Side-chain substitutions in a nanobody against a CBS domain protein

The target was a protein containing CBS domains, small folds of helices and strands that usually occur in pairs. The sequence used may represent only part of the full protein.

Target sequence: MLVRNVMNKRVITCSKDLSLREASKVMVEMNIGSLLVVENEKPIGIITSTDILKAISNNLDLDKVKVEQIMSTPVITIDPSEDLEKAVEIMVKNNIKRLAVVEGEKIVGIITASDIIAIEPKLINQLAQLMTLKLPGYSGG

Starting nanobody sequence: QVQLQESGGGLVQPGGSLRLSCAASGTISKYSIMGWYRQAPGKERELVASILGDVLTTYAESVEGRFTISRDNVKNTLYLQMNSLKPEDTAMYYCRDDYTDSWGQGTQVTVSS

Co-folded model of the target and the binder:
């Protein structure tokens, strides 16, 4: 099964200077757990709802702190023609749960470990260390 | 890669209305944020309104209820309808596309009696 068959094609993006308050509003209203941070059409980071919760727990000012200050870097990419096993290999090697899907220089999707497990549960053993075999966080999913 | 050009600014009396337009050359992602910003003399540039696609809008508290952002994806154009204008709305207004990190050159809005 190919990455293009599993990836989310609706890639909601933001700029690096978006405030955490605005980022959280986008996540809630669009019912998504992460945003791909883009600069000049290139993926430069990923920010997640967990990143925002960490910022809140550290008493950061959501109106002043920008996405670039807490986003995960670098963004690791995969071609949509690769198979899911390759995506899993990359995720495990880099200890990450998300890949930007890029074809040529164009962002075409985002794929997550959860997406892969939902479609190919046989890959759960390879992803176990990323998923933290403990229960996901209450708001995780 | 994307060029943005604002228009529709001008001089208007308090209580008046203006409609700003931002024409984009090139492809604009419907999954990214576009916005209107303004900068008054001696102040920092501030977000006025933003829109994600054509559905999720955000407004600065100072303009909420008076301004409306909208987007025509067929014409590739972003709009700002400005009603009940006040002298404190006087500023240079800029259009931005977050995906390309592109800014227009700005259009001046002046509200004075």

The site on the target comprised a loop running from Lys9 to Leu18, a helical face bearing Glu22, Val26, Glu29 and Met30, and a patch of strand and loop formed by Val38 to Glu41 and Ile107. Numbering runs sequentially along each chain and follows no antibody scheme. Every structure and every effect on binding described here was computed, and none was measured.

In the starting model, the nanobody's CDR1 lay along the target's loop, CDR2 reached the helix, and CDR3 spanned the region from Ser15 to Glu41. Each variant was built on the best design so far, the incumbent, and compared with it.

The first variant put glutamine in place of Tyr31 in CDR1, and it was predicted to underperform the incumbent. The tyrosine had rested against the target's Arg10 and Ile12 while its backbone hydrogen-bonded to that of Thr13. With glutamine, the complex could not be modelled reliably. Glutamine can make the same backbone bond, so the likelier loss was the ring's broad packing surface.

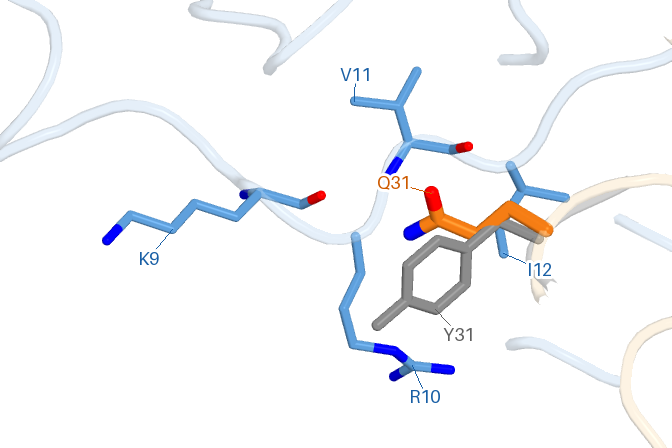
Glutamine (orange) in place of Tyr31 (gray), laid onto the earlier pose beside target residues Lys9 to Ile12 (blue). Only one of the repeated predictions is pictured each time, with dashes for its possible hydrogen bonds; the discussion ignores those that don't recur across predictions.

Arginine in place of Val55 in CDR2 was evaluated next, and the computed call was neutral. Neither side chain kept steady contact with the target. Arginine can pair with a glutamate such as the target's Glu29, but no lasting salt bridge formed, and valine stayed.

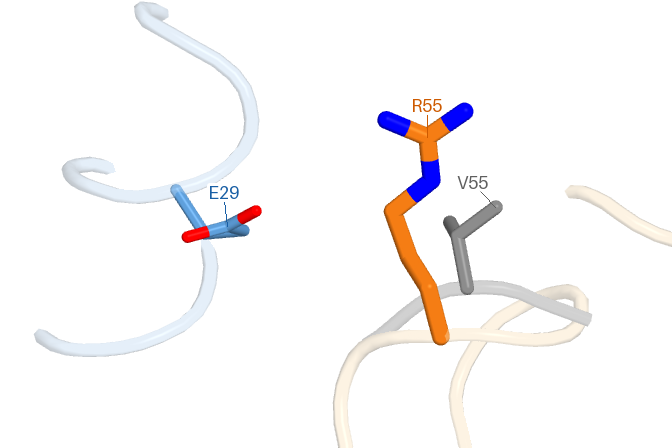
Arginine in place of Val55, with the target's Glu29.

Isoleucine in place of Asp98 in CDR3 was a large predicted regression. The aspartate had sat against the target's Ser15 and hydrogen-bonded to it, whereas the variant found no dependable binding position. A hydrocarbon side chain probably suited this polar spot poorly.

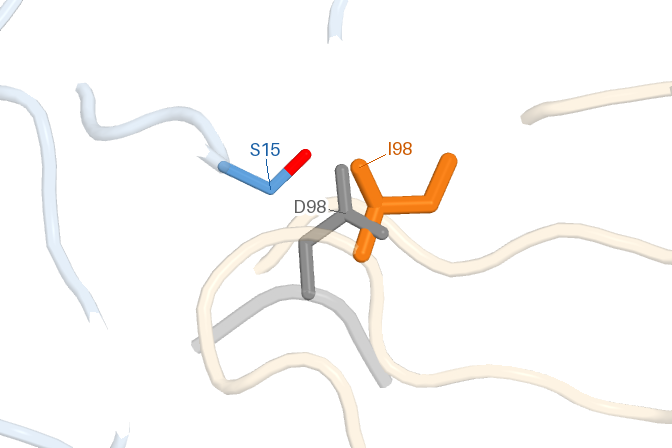
Isoleucine in place of Asp98, laid onto the earlier pose beside the target's Ser15.

Arginine in place of Tyr31, together with isoleucine in place of Arg96 in CDR3, fell far below the incumbent in the prediction. The pair removed both the ring lying on the target's Arg10 and Ile12 and a salt bridge to its Asp17, and the placement of the nanobody became uncertain. A positive charge near Arg10 may have added repulsion, but the loss could not be divided between the substitutions.

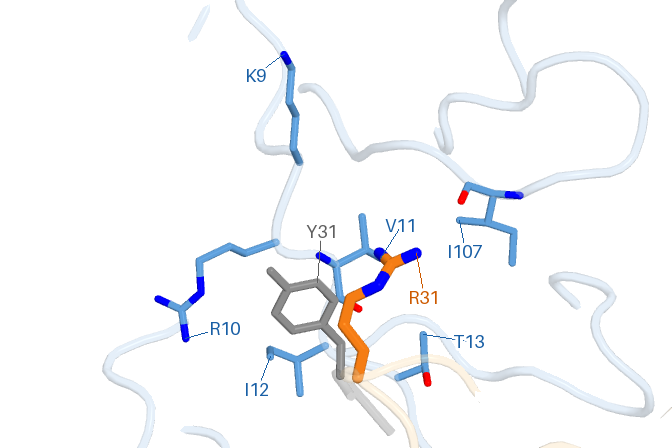
Arginine in place of Tyr31, laid onto the earlier pose with the target's Lys9 to Thr13 and Ile107.

For histidine in place of Thr58 in CDR2, the computed verdict was unfavorable. Threonine had only grazed the target's Glu22 and Lys25, yet the variant gave no trustworthy complex. Such slight contacts did not explain the result.

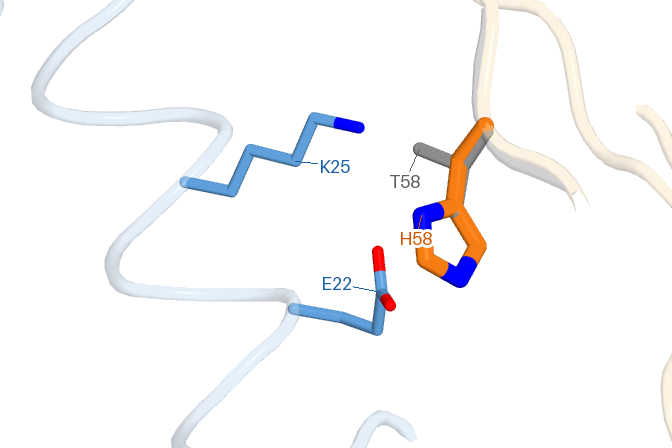
Histidine in place of Thr58, laid onto the earlier pose with the target's Glu22 and Lys25.

Lysine in place of Tyr99 in CDR3 was a steep step back in predicted binding. Tyrosine had packed against the target's Thr13, Val38 and Glu41, with a hydrogen bond between its backbone and that of Glu41. The lysine variant could not be placed with confidence. Although lysine complements glutamate in charge, its thin, flexible chain presumably could not fill the space the ring had occupied.

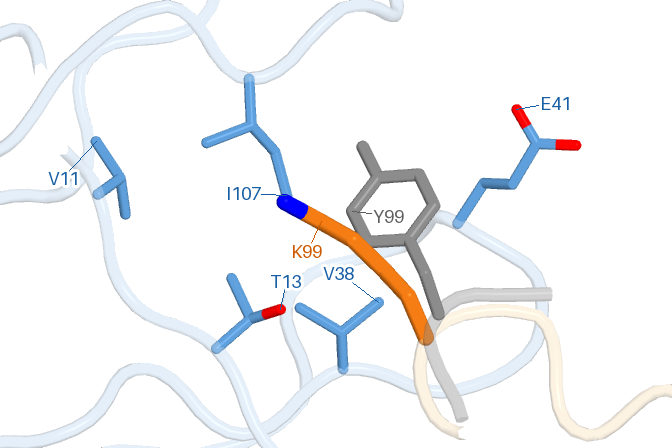
Lysine in place of Tyr99, laid onto the earlier pose among the target's Val11, Thr13, Val38, Glu41 and Ile107.

Serine in place of Thr100 in CDR3 was predicted to outperform the incumbent, and it was carried forward. Both residues leaned on the target's Glu41, so the contacts gave no clear reason. Serine keeps the hydroxyl but lacks threonine's methyl branch, which may have let the loop settle more easily.

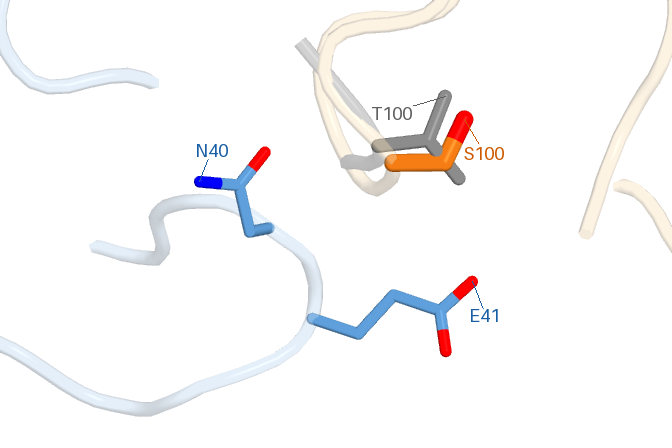
Serine in place of Thr100, with the target's Asn40 and Glu41.

Asparagine in place of Asp98 drew a strongly unfavorable call from the computation. The aspartate's packing and hydrogen bond with the target's Ser15 gave way to an uncertain complex. Asparagine is close to aspartate in shape and also forms hydrogen bonds, but it is uncharged. Polarity alone therefore seemed insufficient here.

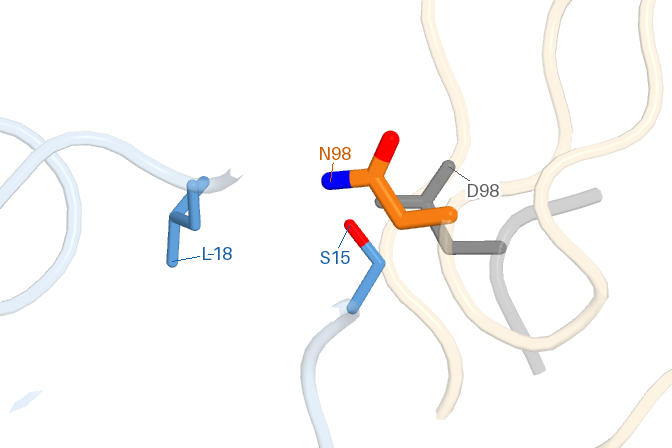
Asparagine in place of Asp98, with the target's Ser15 and Leu18.

Leucine in place of Asp98 was modelled as a major regression. Again no reliable arrangement replaced the one that had held aspartate on the target's Ser15. Leucine branches at the same carbon as aspartate, so a similar outline without the carboxylate was apparently not enough.

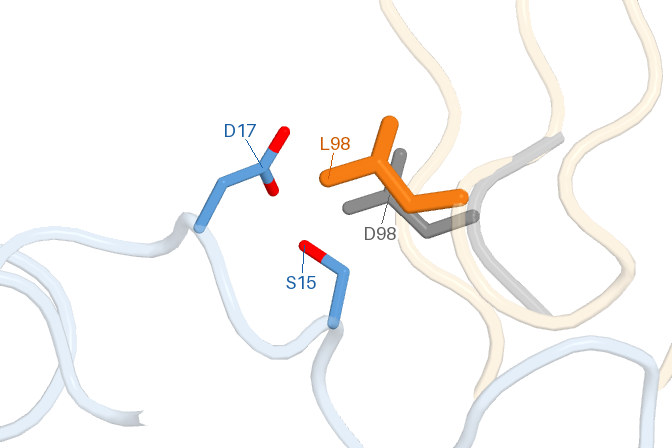
Leucine in place of Asp98, laid onto the earlier pose with the target's Ser15 and Asp17.

Glutamate in place of Lys30 in CDR1, combined with serine in place of Asp101 in CDR3, beat the incumbent in the prediction, and both were kept. Position 30 had no steady target contact before or after. Asp101 had only brushed the target's Asn40, and in the starting model it had lain near the like charge of Glu39. Serine packed against Asn40 and hydrogen-bonded to its backbone. A small neutral donor plausibly suited this acidic edge better, although neither substitution was tested alone. The gain came despite the loss of the salt bridge between the nanobody's Arg96 and the target's Asp17.

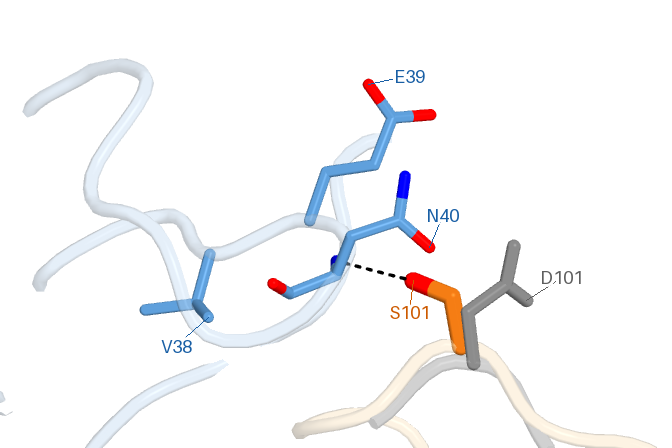
Serine in place of Asp101, with the target's Val38, Glu39 and Asn40.

Histidine in place of Arg96 was computed to be unfavorable. By then the arginine made only glancing contact with the target's Ser15 and Asp17, and histidine made none that lasted. Arginine's reach and positive charge may still have helped near Asp17, or supported its own loop, but the contacts did not settle the matter.

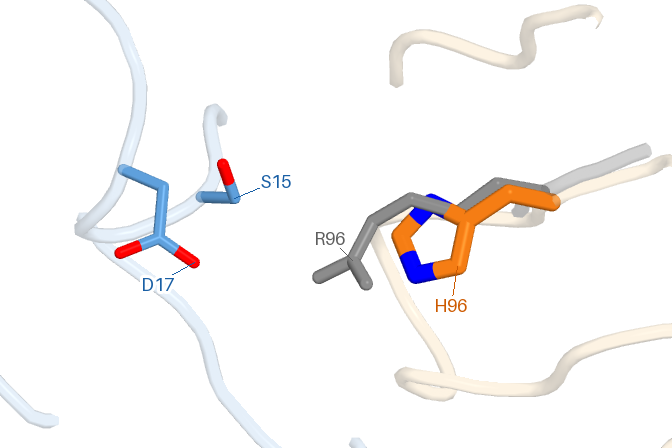
Histidine in place of Arg96, with the target's Ser15 and Asp17.

Tryptophan in place of Tyr31, with leucine in place of Ser32 beside it, marked a severe predicted decline from the incumbent. Tyr31 had covered the target's Arg10, Val11 and Ile12 and kept its backbone bond to Thr13, which Ser32 scarcely reached. The variant had no well-defined binding position. Both replacements were bulkier and may have crowded the target's loop, though either could have been responsible.

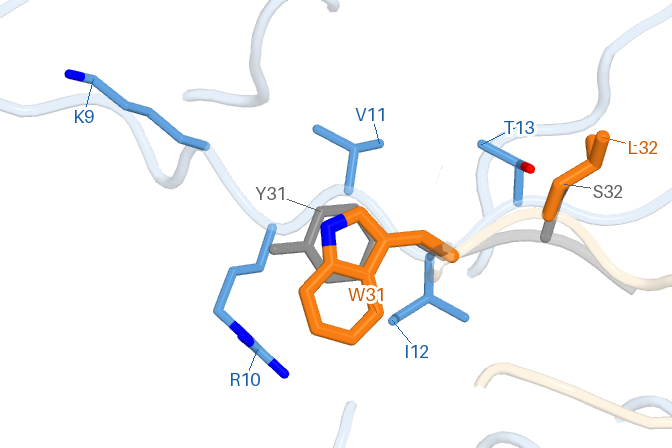
Tryptophan in place of Tyr31 and leucine in place of Ser32, laid onto the earlier pose along the target's Lys9 to Thr13.

Threonine in place of Asp98 was expected to bind far less well than the incumbent. The aspartate now simply packed against the target's Ser15, without the earlier hydrogen bond, yet replacing it still left the complex uncertain. Isoleucine, asparagine, leucine and threonine all lacked the negative charge. That pointed to a need for the carboxylate itself, perhaps to shape CDR3, which the target contacts alone could not account for.

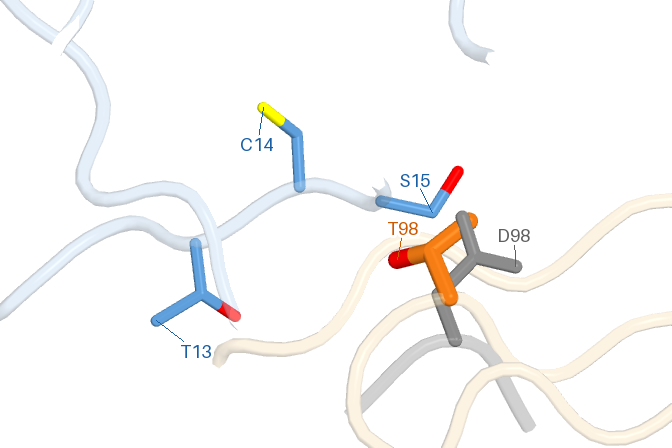
Threonine in place of Asp98, with the target's Thr13, Cys14 and Ser15.

Tyrosine in place of Ser29 in CDR1 received a strongly favorable computed call and became part of the incumbent. Serine had made no steady contact. Tyrosine packed on the target's Thr13 and hydrogen-bonded to the backbone of Val11, while the nanobody's Tyr31 gained a further hydrogen bond to Thr13. The longer side chain, with a flat ring and a polar tip, seemed to reach unused surface and steady the neighboring contacts.

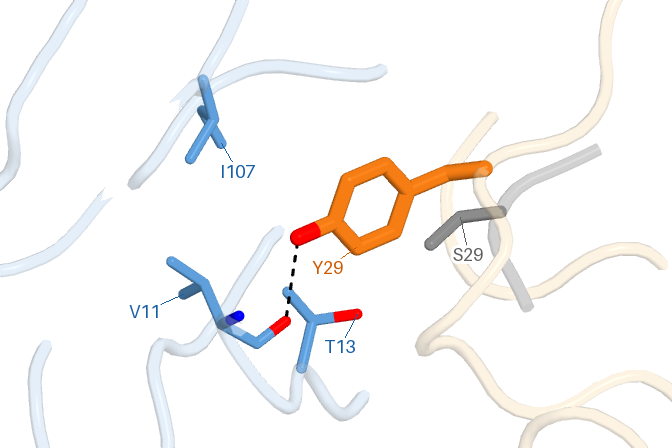
Tyrosine in place of Ser29, with the target's Val11, Thr13 and Ile107.

Tyrosine in place of Leu56 in CDR2 brought essentially no predicted change, and leucine was retained. Both packed on the target's Val26 and Glu29, and tyrosine added a hydrogen bond to Glu22. An exposed hydrogen bond competes with water, which may be why the extra contact earned so little.

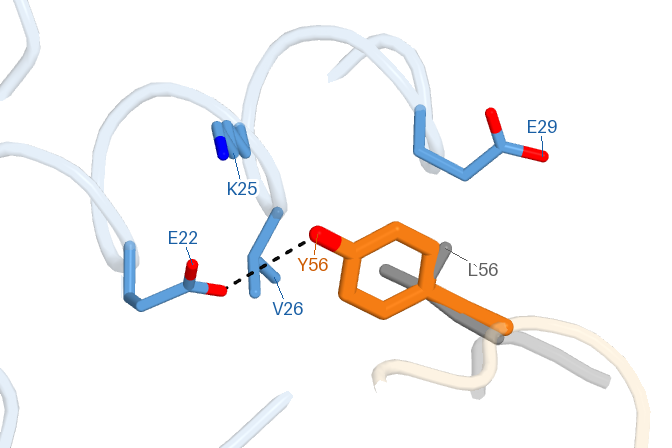
Tyrosine in place of Leu56, with the target's Glu22, Lys25, Val26 and Glu29.

The best design overall carried tyrosine in place of Ser29, glutamate in place of Lys30, serine in place of Thr100 and serine in place of Asp101. It was predicted to bind far better than the starting nanobody, and its interface was modelled with confidence.

Final nanobody sequence: QVQLQESGGGLVQPGGSLRLSCAASGTIYEYSIMGWYRQAPGKERELVASILGDVLTTYAESVEGRFTISRDNVKNTLYLQMNSLKPEDTAMYYCRDDYSSSWGQGTQVTVSS

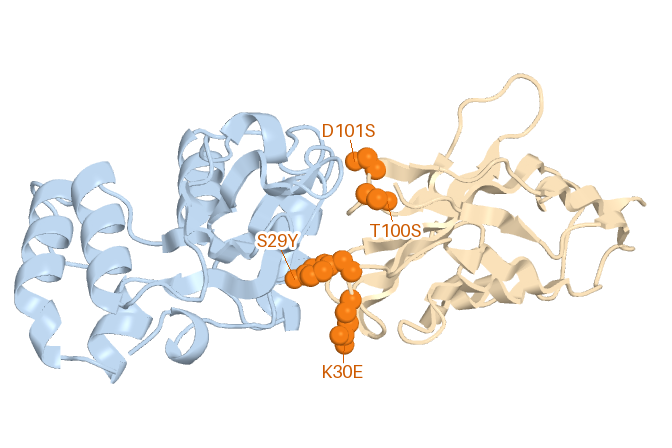
The final complex, with the target in pale blue, the nanobody in pale orange and the side chains that differ from the start as orange spheres.

For this target, the predictions favored tyrosines at binder positions 29 and 31, along the target's Arg10 to Thr13, and at 99, against its Thr13, Val38, Glu41 and Ile107. These combined ring packing with hydrogen bonds to the target's backbone. The binder's Ile33 and Leu52, which were never varied, supplied hydrophobic contact with the target's Leu18 and with its Ile12, Val26 and Met30, respectively. Position 56 accepted leucine or tyrosine against the helix. In CDR3, the predictions favored aspartate at 98 beside the target's Ser15, arginine at 96, and small neutral serines facing its Glu41 and Asn40 from 100 and 101, the latter tested only alongside Glu30. They argued against trading Tyr31 or Tyr99 for a flexible polar chain, enlarging positions 31 and 32 together, placing histidine at 58 or 96, and removing the carboxylate at 98.